# Nanobody variants against a Sphingobacterium uracil-DNA glycosylase-like domain protein

Target sequence: MRKKSFLPLVNSTTEILILGSLPGDKSLAENEYYAHPQNRFWKVITNLFNAPEQTNYTEKIDLLLKNNIGLWDVCAEASRPGSMDLAIQNEVPNPIDELLQTFPTITQIIFNGQKAYSLYLKHFNKREDIMYRCLPSTSPANAKSNLENLIQHWRIIISD

Starting nanobody (VHH): QVQLVESGGGLVQPGGSLRLSCVASGFSISDPNTLSMGWFRQAPGKEREGLSRISIRDGGTTSYSDSVKGRFTISRDNAKNTVYLQMNSLKPEDTAVYYCARVAYDESRERPRYYWGQGTQVTVSS

Predicted starting complex, target first:
């Protein structure tokens, strides 16, 4: 069955775009980015920006956007048996070049995990006026990184 | 000292045109550390919004927000060390302070950084 990604979360002040590969099944079911309870993405984000423990999803999105951070995925749709990124097949990329044309404030793209980065390089050319970084995946499938290690690596998204 | 100085703002009627200039001093706009030049605006009570960017390294590739696409044109003149914003078909909602920005790689922070001009007022009113 074909799985489809969400619309991008960006605005006219967005400077950093965070890209995953394709939403997991729990995220698709809840219609929320990074909804799997074992995905450390939101724990990392709320820690880095000192957000309250009771922060709901809408407040989490507002927290990112007010800090000039956007979200999307590299794939607009793909076939994926199960939820593993290794199973992604026959992908159609999102129109990321068009997003970058429409949101000229984006100067950095950060990949949440190596699969997102590899998929980006397959479908897009890097621009010389954008900085690209691949960070350790917040997915529970990345067993090599604990929460503290992720927070340390992801700290680069904080302004000065 | 590195500076960006905007000029060309003022009062204009709806449907009118203005051309903003941004003169850089203390660096060359074609300096290898400069990634892009851009235009932003801020209306009272609103966030500063990005309007347009011209890449320095990619042969002058330009980008425009949906709010100005087709009406505004960014350009540069390297010999004059100047970036321009041609603004056509102006609307009352274009009323704002307009800022020039340089995006340059900051080696000590290993990230792009924005450097701002002081701004020029544009008012679109009958």

The target is a uracil-DNA glycosylase-like domain-containing protein from Sphingobacterium. The site lies mostly on its loops, including Ser12 to Glu15, Pro104 to Thr107, Arg127 to Ile130 and the tail ending at Asp160. Helix residues such as Gln101 and the strand residues Gln108, Met131 and Arg133 also take part.

All structures here are modeled, and every verdict on binding is a prediction from scoring those models, not a measurement. Numbering is sequential along each chain rather than by an antibody scheme. Each step alters the current lead, which is initially the starting nanobody.

## Step 1: S55K and D58R

With S55K and D58R in CDR2, predicted affinity decreases sharply, so the starting design stays. In the lead, Ser55 rests against target Asp129, and Asp58 hydrogen-bonds to the backbone of target Glu128. Positive charges might seem suited to this acidic pair, but the variant has no reliable pose. The long side chains may crowd the loop, though neither is tested alone.

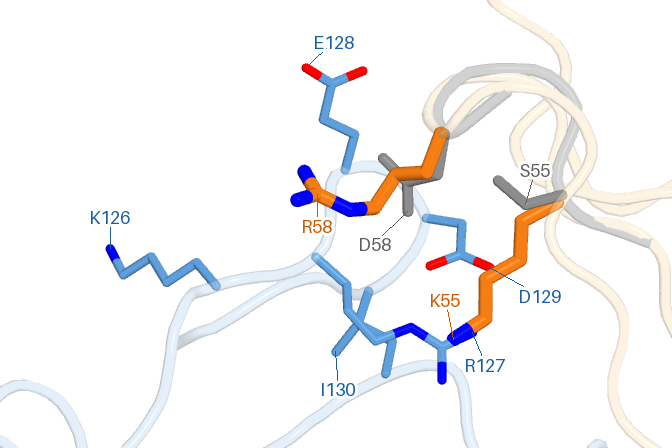
S55K and D58R laid onto the earlier pose near target Arg127, Glu128 and Asp129, with old side chains gray, new ones orange and target residues blue. These views use one predicted model apiece and draw its polar contacts as dashes; the discussion ignores those that don't recur across predictions.

## Step 2: T62S and R109W

T62S in CDR2 and R109W in CDR3 are together predicted to boost binding, and both are carried forward. Position 62 only grazes target Gln101 before and after. Trp109 still lies against target Asp160 but gives up arginine's salt bridge, and binder Glu49 loses contact with target Ser12. These changes do not explain the gain.

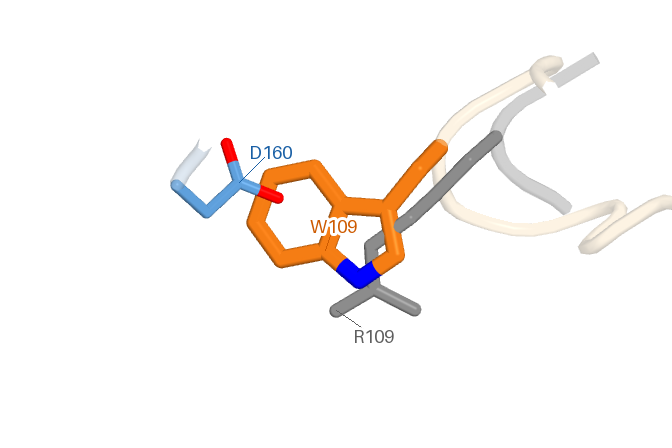
R109W beside target Asp160.

## Step 3: E110F

The CDR3 mutant E110F is predicted to bind far more weakly and is set aside. Glu110 hydrogen-bonds to target Arg133 through its backbone, which phenylalanine could in principle also do, yet the variant cannot be placed with confidence. Perhaps the acidic side chain suits the nearby arginine or supports the shape of CDR3.

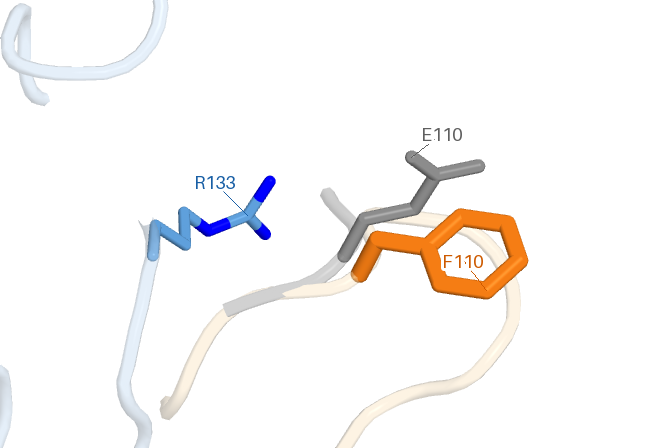
E110F laid onto the earlier pose, with target Arg133.

## Step 4: R57K and T61D

The CDR2 pair R57K and T61D is inferior by the score, leaving the current lead in place. Lys57 preserves arginine's packing and salt bridge with target Glu128. Thr61 brushes target Gln101 and Arg127, whereas Asp61 makes no lasting contact, and binder Arg53 loses its hydrogen bond to the backbone of target Asp129. Extra negative charge may unsettle CDR2 beside an acidic loop.

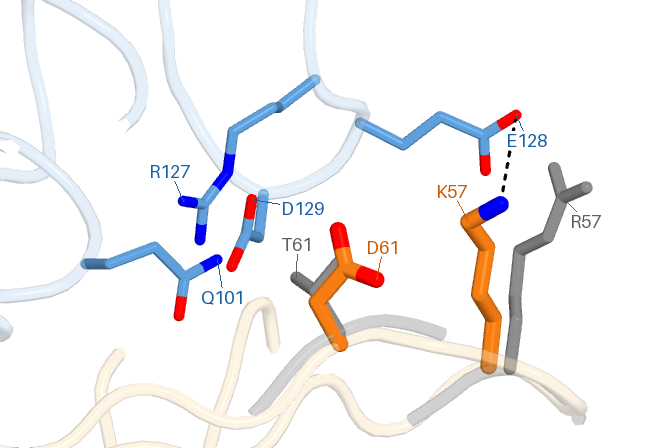
R57K and T61D with target Gln101, Arg127, Glu128 and Asp129.

## Step 5: R53Y

R53Y in CDR2 is predicted to diminish binding greatly and is dropped. Arg53 hydrogen-bonds to the target backbone at Pro104, Ile106 and Asp129, and forms a salt bridge with Asp129. Tyrosine has neither the charge nor the multiple hydrogen-bond donors, which probably explains why no dependable pose emerges.

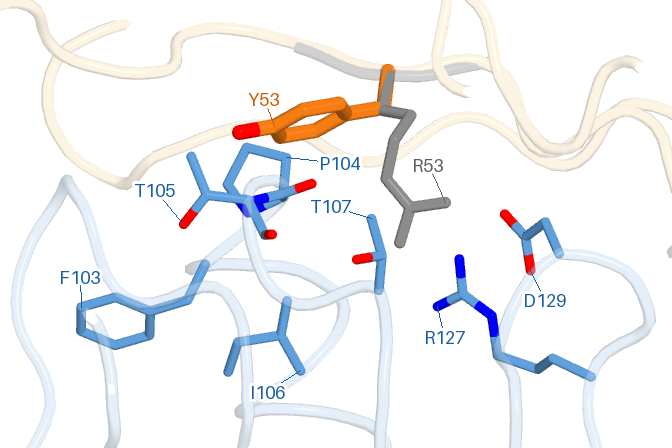
R53Y laid onto the earlier pose among target Pro104, Ile106, Arg127 and Asp129.

## Step 6: L35E

L35E in CDR1 makes the nanobody much less likely to bind, by the model, and is not kept. Leu35 lightly touches target Glu128 and Asp129. The glutamate variant finds no convincing placement, plausibly because its carboxylate is repelled by those acids.

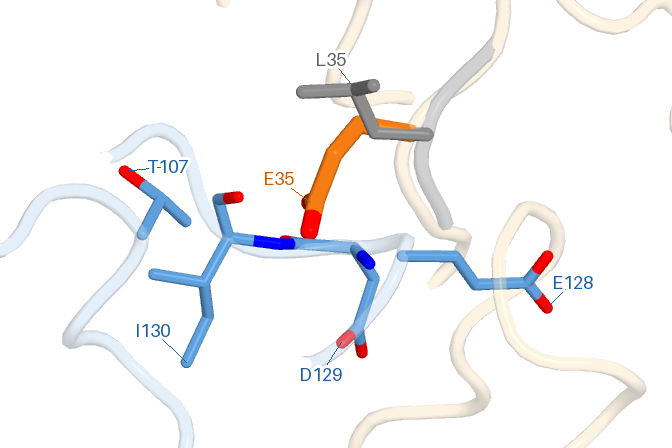
L35E laid onto the earlier pose near target Glu128, Asp129 and Ile130.

## Step 7: S55L and V103T

Combining S55L in CDR2 with V103T in CDR3 decreases predicted affinity steeply, and the current lead stands. In that lead, Ser55 has no persistent contact, while Val103 sits against target Thr107. The variant's pose is uncertain. Leucine may be too bulky near target Asp129, or the more polar threonine may pack less well than valine.

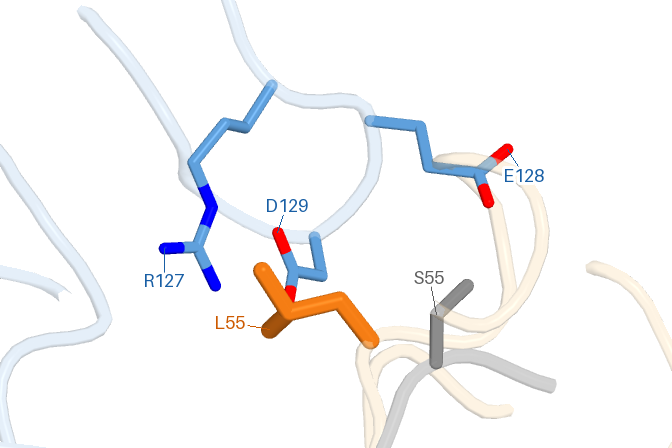
S55L laid onto the earlier pose beside target Arg127, Glu128 and Asp129.

## Step 8: S36F

With S36F in CDR1, predicted affinity increases, and the variant becomes the current lead. Ser36 has no stable partner on the target, but Phe36 reaches Thr107, suggesting that the ring fills unused space. Binder Ser55 gains a hydrogen bond to target Asp129 as binder Arg53 loses its bond to that residue's backbone. Binder Ser63 also loses contact with target Pro104.

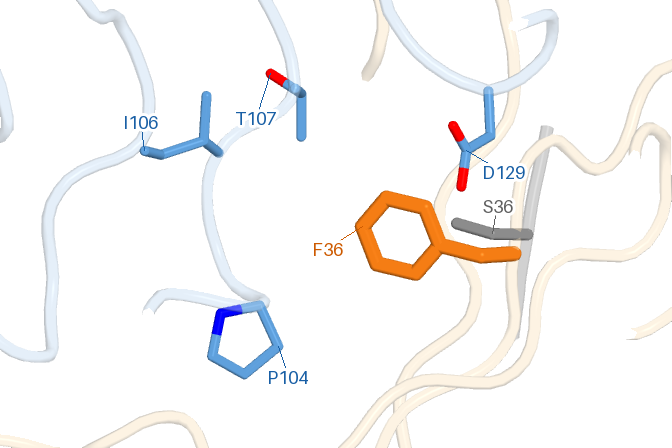
S36F with target Pro104, Ile106, Thr107 and Asp129.

## Step 9: S30T

S30T in CDR1 leaves predicted affinity essentially unchanged and is not adopted. Neither serine nor threonine engages the target consistently, so the added methyl group probably has nothing to act on.

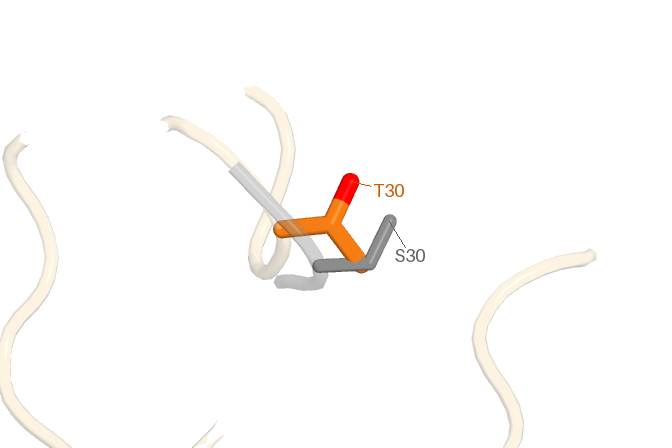
S30T, with no target residue close enough to draw.

## Step 10: F36K and W109Y

The variant carrying F36K in CDR1 and W109Y in CDR3 is far inferior by the score and is discarded. In the lead, Phe36 meets target Thr107 and Trp109 meets target Asp160; the variant gives no trustworthy pose to compare. Putting a charge where a ring was packed seems the likelier cause, but the pairing leaves this open.

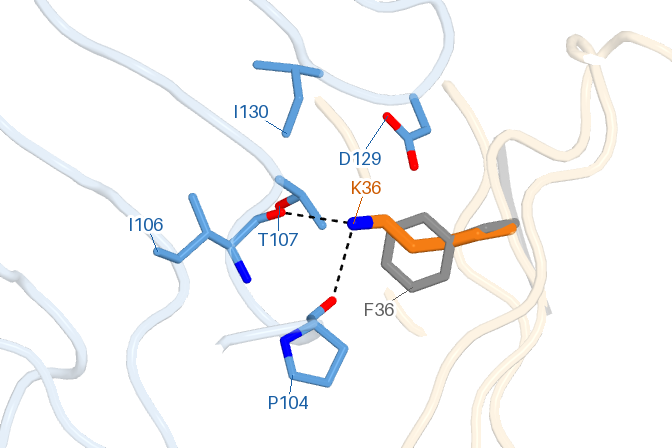
F36K near target Pro104, Thr107 and Asp129.

## Step 11: D58H and R113H

D58H in CDR2 and R113H in CDR3 are predicted to diminish binding severely, so neither is kept. His58 removes the like-charge pairing of Asp58 with target Glu128 and Asp129, but only skims Glu128. Position 113 has no regular contact in either design. Binder Trp109 gains a backbone hydrogen bond to target Arg133 but leaves Asp160, and binder Ser55 and Pro112 lose their respective links to target Asp129 and Thr107. These scattered losses may outweigh any relief of repulsion.

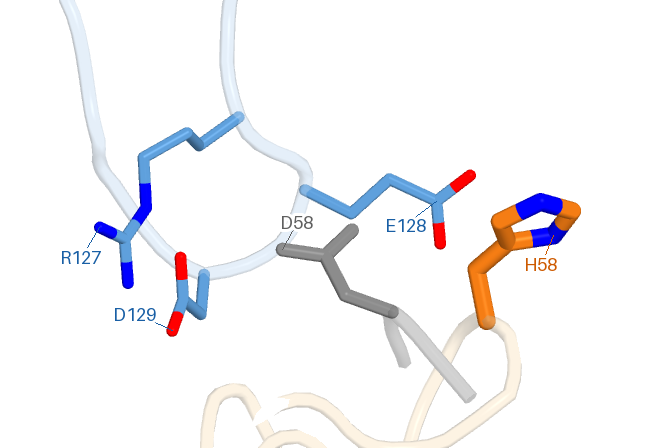
D58H beside target Arg127, Glu128 and Asp129.

## Step 12: S62F

After S62F in CDR2, the nanobody is predicted to bind much more weakly, and serine stays. Ser62 scarcely reaches target Gln101, while Phe62 makes a backbone hydrogen bond to it. Binder Ser63 regains contact with target Pro104, but binder Ser55 loses its hydrogen bond to target Asp129. The ring may shift CDR2, although the contacts hardly account for so large a drop.

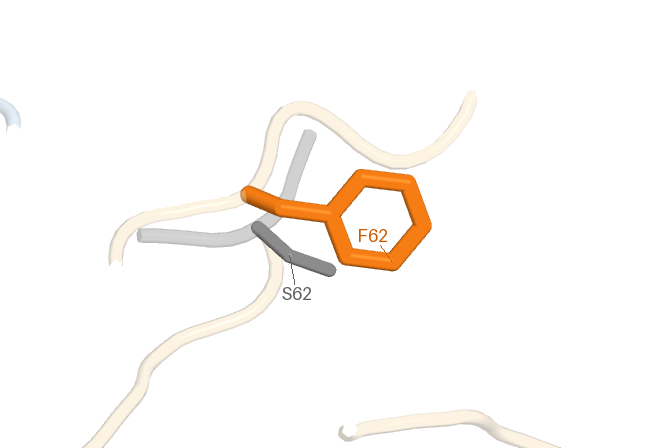
S62F, with no target residue near enough to show.

## Step 13: L35Y

The CDR1 mutant L35Y is predicted to bind more tightly and takes over as the current lead. Leu35 lies against target Asp129; Tyr35 keeps that contact and extends to Ile130. A larger, uncharged side chain appears to cover more of this loop without the repulsion that glutamate would bring.

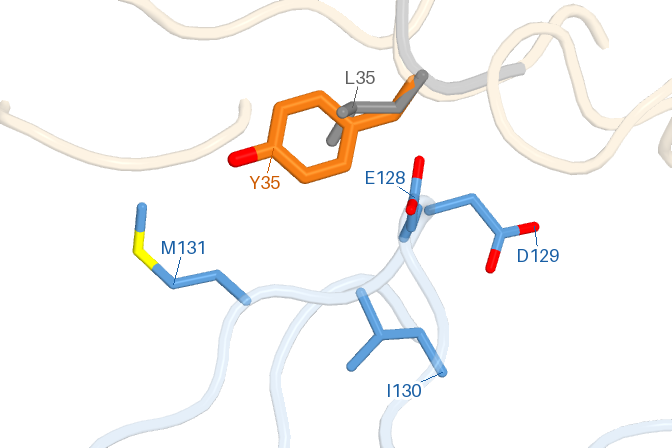
L35Y with target Glu128, Asp129, Ile130 and Met131.

## Step 14: S62N and W109A

S62N in CDR2 with W109A in CDR3 is about level by the score, so the current lead is retained. Asn62, like serine, only grazes target Gln101. Ala109 gives up the contact with target Asp160, and binder Asp66 loses its contact with target Thr102. Unless asparagine compensates, the tryptophan ring contributes little, which cautions against crediting it for step 2.

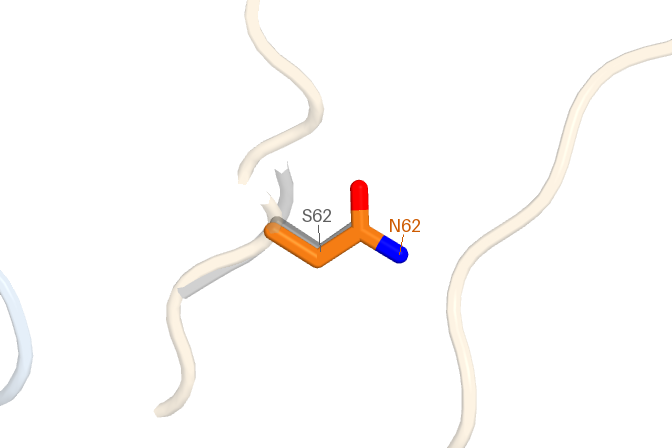
S62N, with no target residue within drawing range.

## Step 15: R57K and P112L

R57K in CDR2 and P112L in CDR3 leave the design far less likely to bind, by the model, and both are dropped. Lys57 stays against target Glu128. Pro112 nestles among target Thr107, Gln108 and Met131, whereas leucine misses Gln108. Binder Arg111 also loses its hydrogen bond to the backbone of target Ile158, and binder Glu49 parts from target Ser12. Proline's rigid ring may hold CDR3 in register, though R57K could share the responsibility.

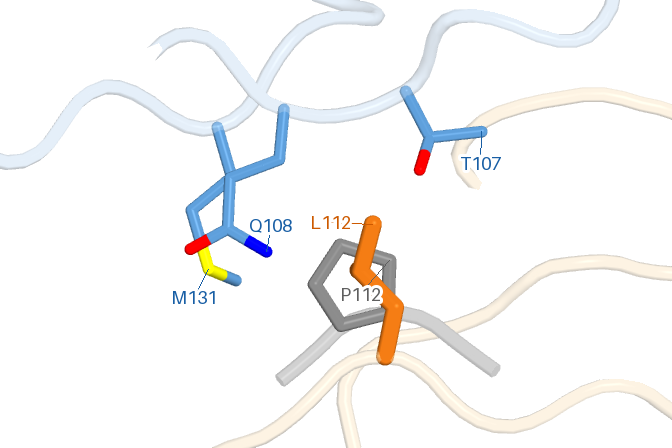
P112L against target Thr107, Gln108 and Met131.

## Step 16: R111L

With R111L in CDR3, predicted affinity decreases heavily, and arginine is retained. Arg111 hydrogen-bonds to the backbone of target Ile156 and Ile158, at the end of a helix. Leucine's side chain cannot donate such bonds, a likely reason the variant has no well-defined pose.

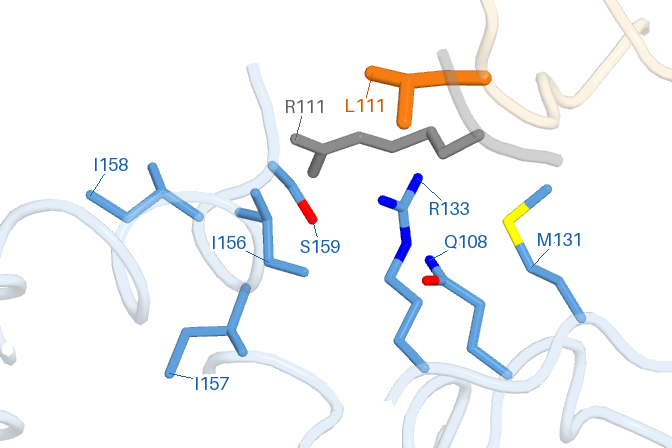
R111L laid onto the earlier pose near target Arg133, Ile156 and Ile158.

## The resulting design

The best design overall is the lead from step 13, carrying L35Y, S36F, T62S and R109W. It is predicted to bind far more tightly than the start, and its interface is modeled with confidence.

Final sequence: QVQLVESGGGLVQPGGSLRLSCVASGFSISDPNTYFMGWFRQAPGKEREGLSRISIRDGGTSSYSDSVKGRFTISRDNAKNTVYLQMNSLKPEDTAVYYCARVAYDESWERPRYYWGQGTQVTVSS

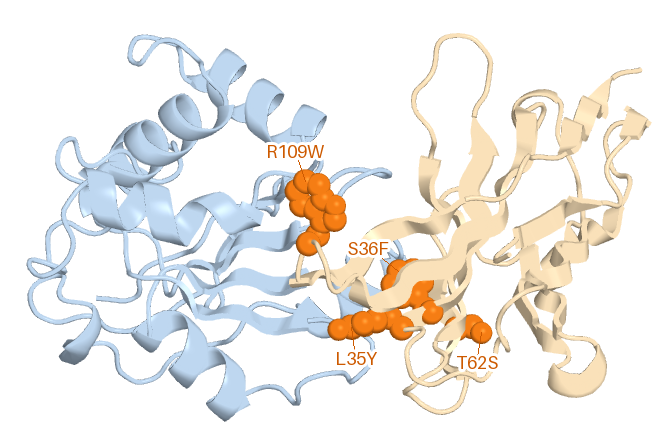
The whole final complex, with the target pale blue, the binder pale orange and the side chains that differ from the start as orange spheres.

## What this target wants from a binder

The predictions favor arginine at binder positions 53 and 111, where it donates hydrogen bonds to the target backbone, with Arg53 also pairing with target Asp129. They favor uncharged aromatics in CDR1: Tyr35 against target Asp129 and Ile130, and Phe36 against target Thr107. Binder Glu110 is preferred over phenylalanine. Paired mutations suggest, less firmly, keeping a small Ser55, along with Asp58, Val103 and a rigid Pro112.

Binder Gly50 and Tyr64 add backbone hydrogen bonds to target Ser12 and Gln101, and binder Phe40, Tyr105 and Tyr114 add packing, but none of these is varied. Binder position 30 tolerates threonine, and 109 appears not to need a large ring.

The models disfavor an acid at binder position 35, a bulky ring at 62, and replacing Arg53 or Arg111 with an aromatic or aliphatic side chain. They also disfavor placing long basic residues at both 55 and 58, which suggests that fit against the target's acidic loop matters more than simply opposing its charge.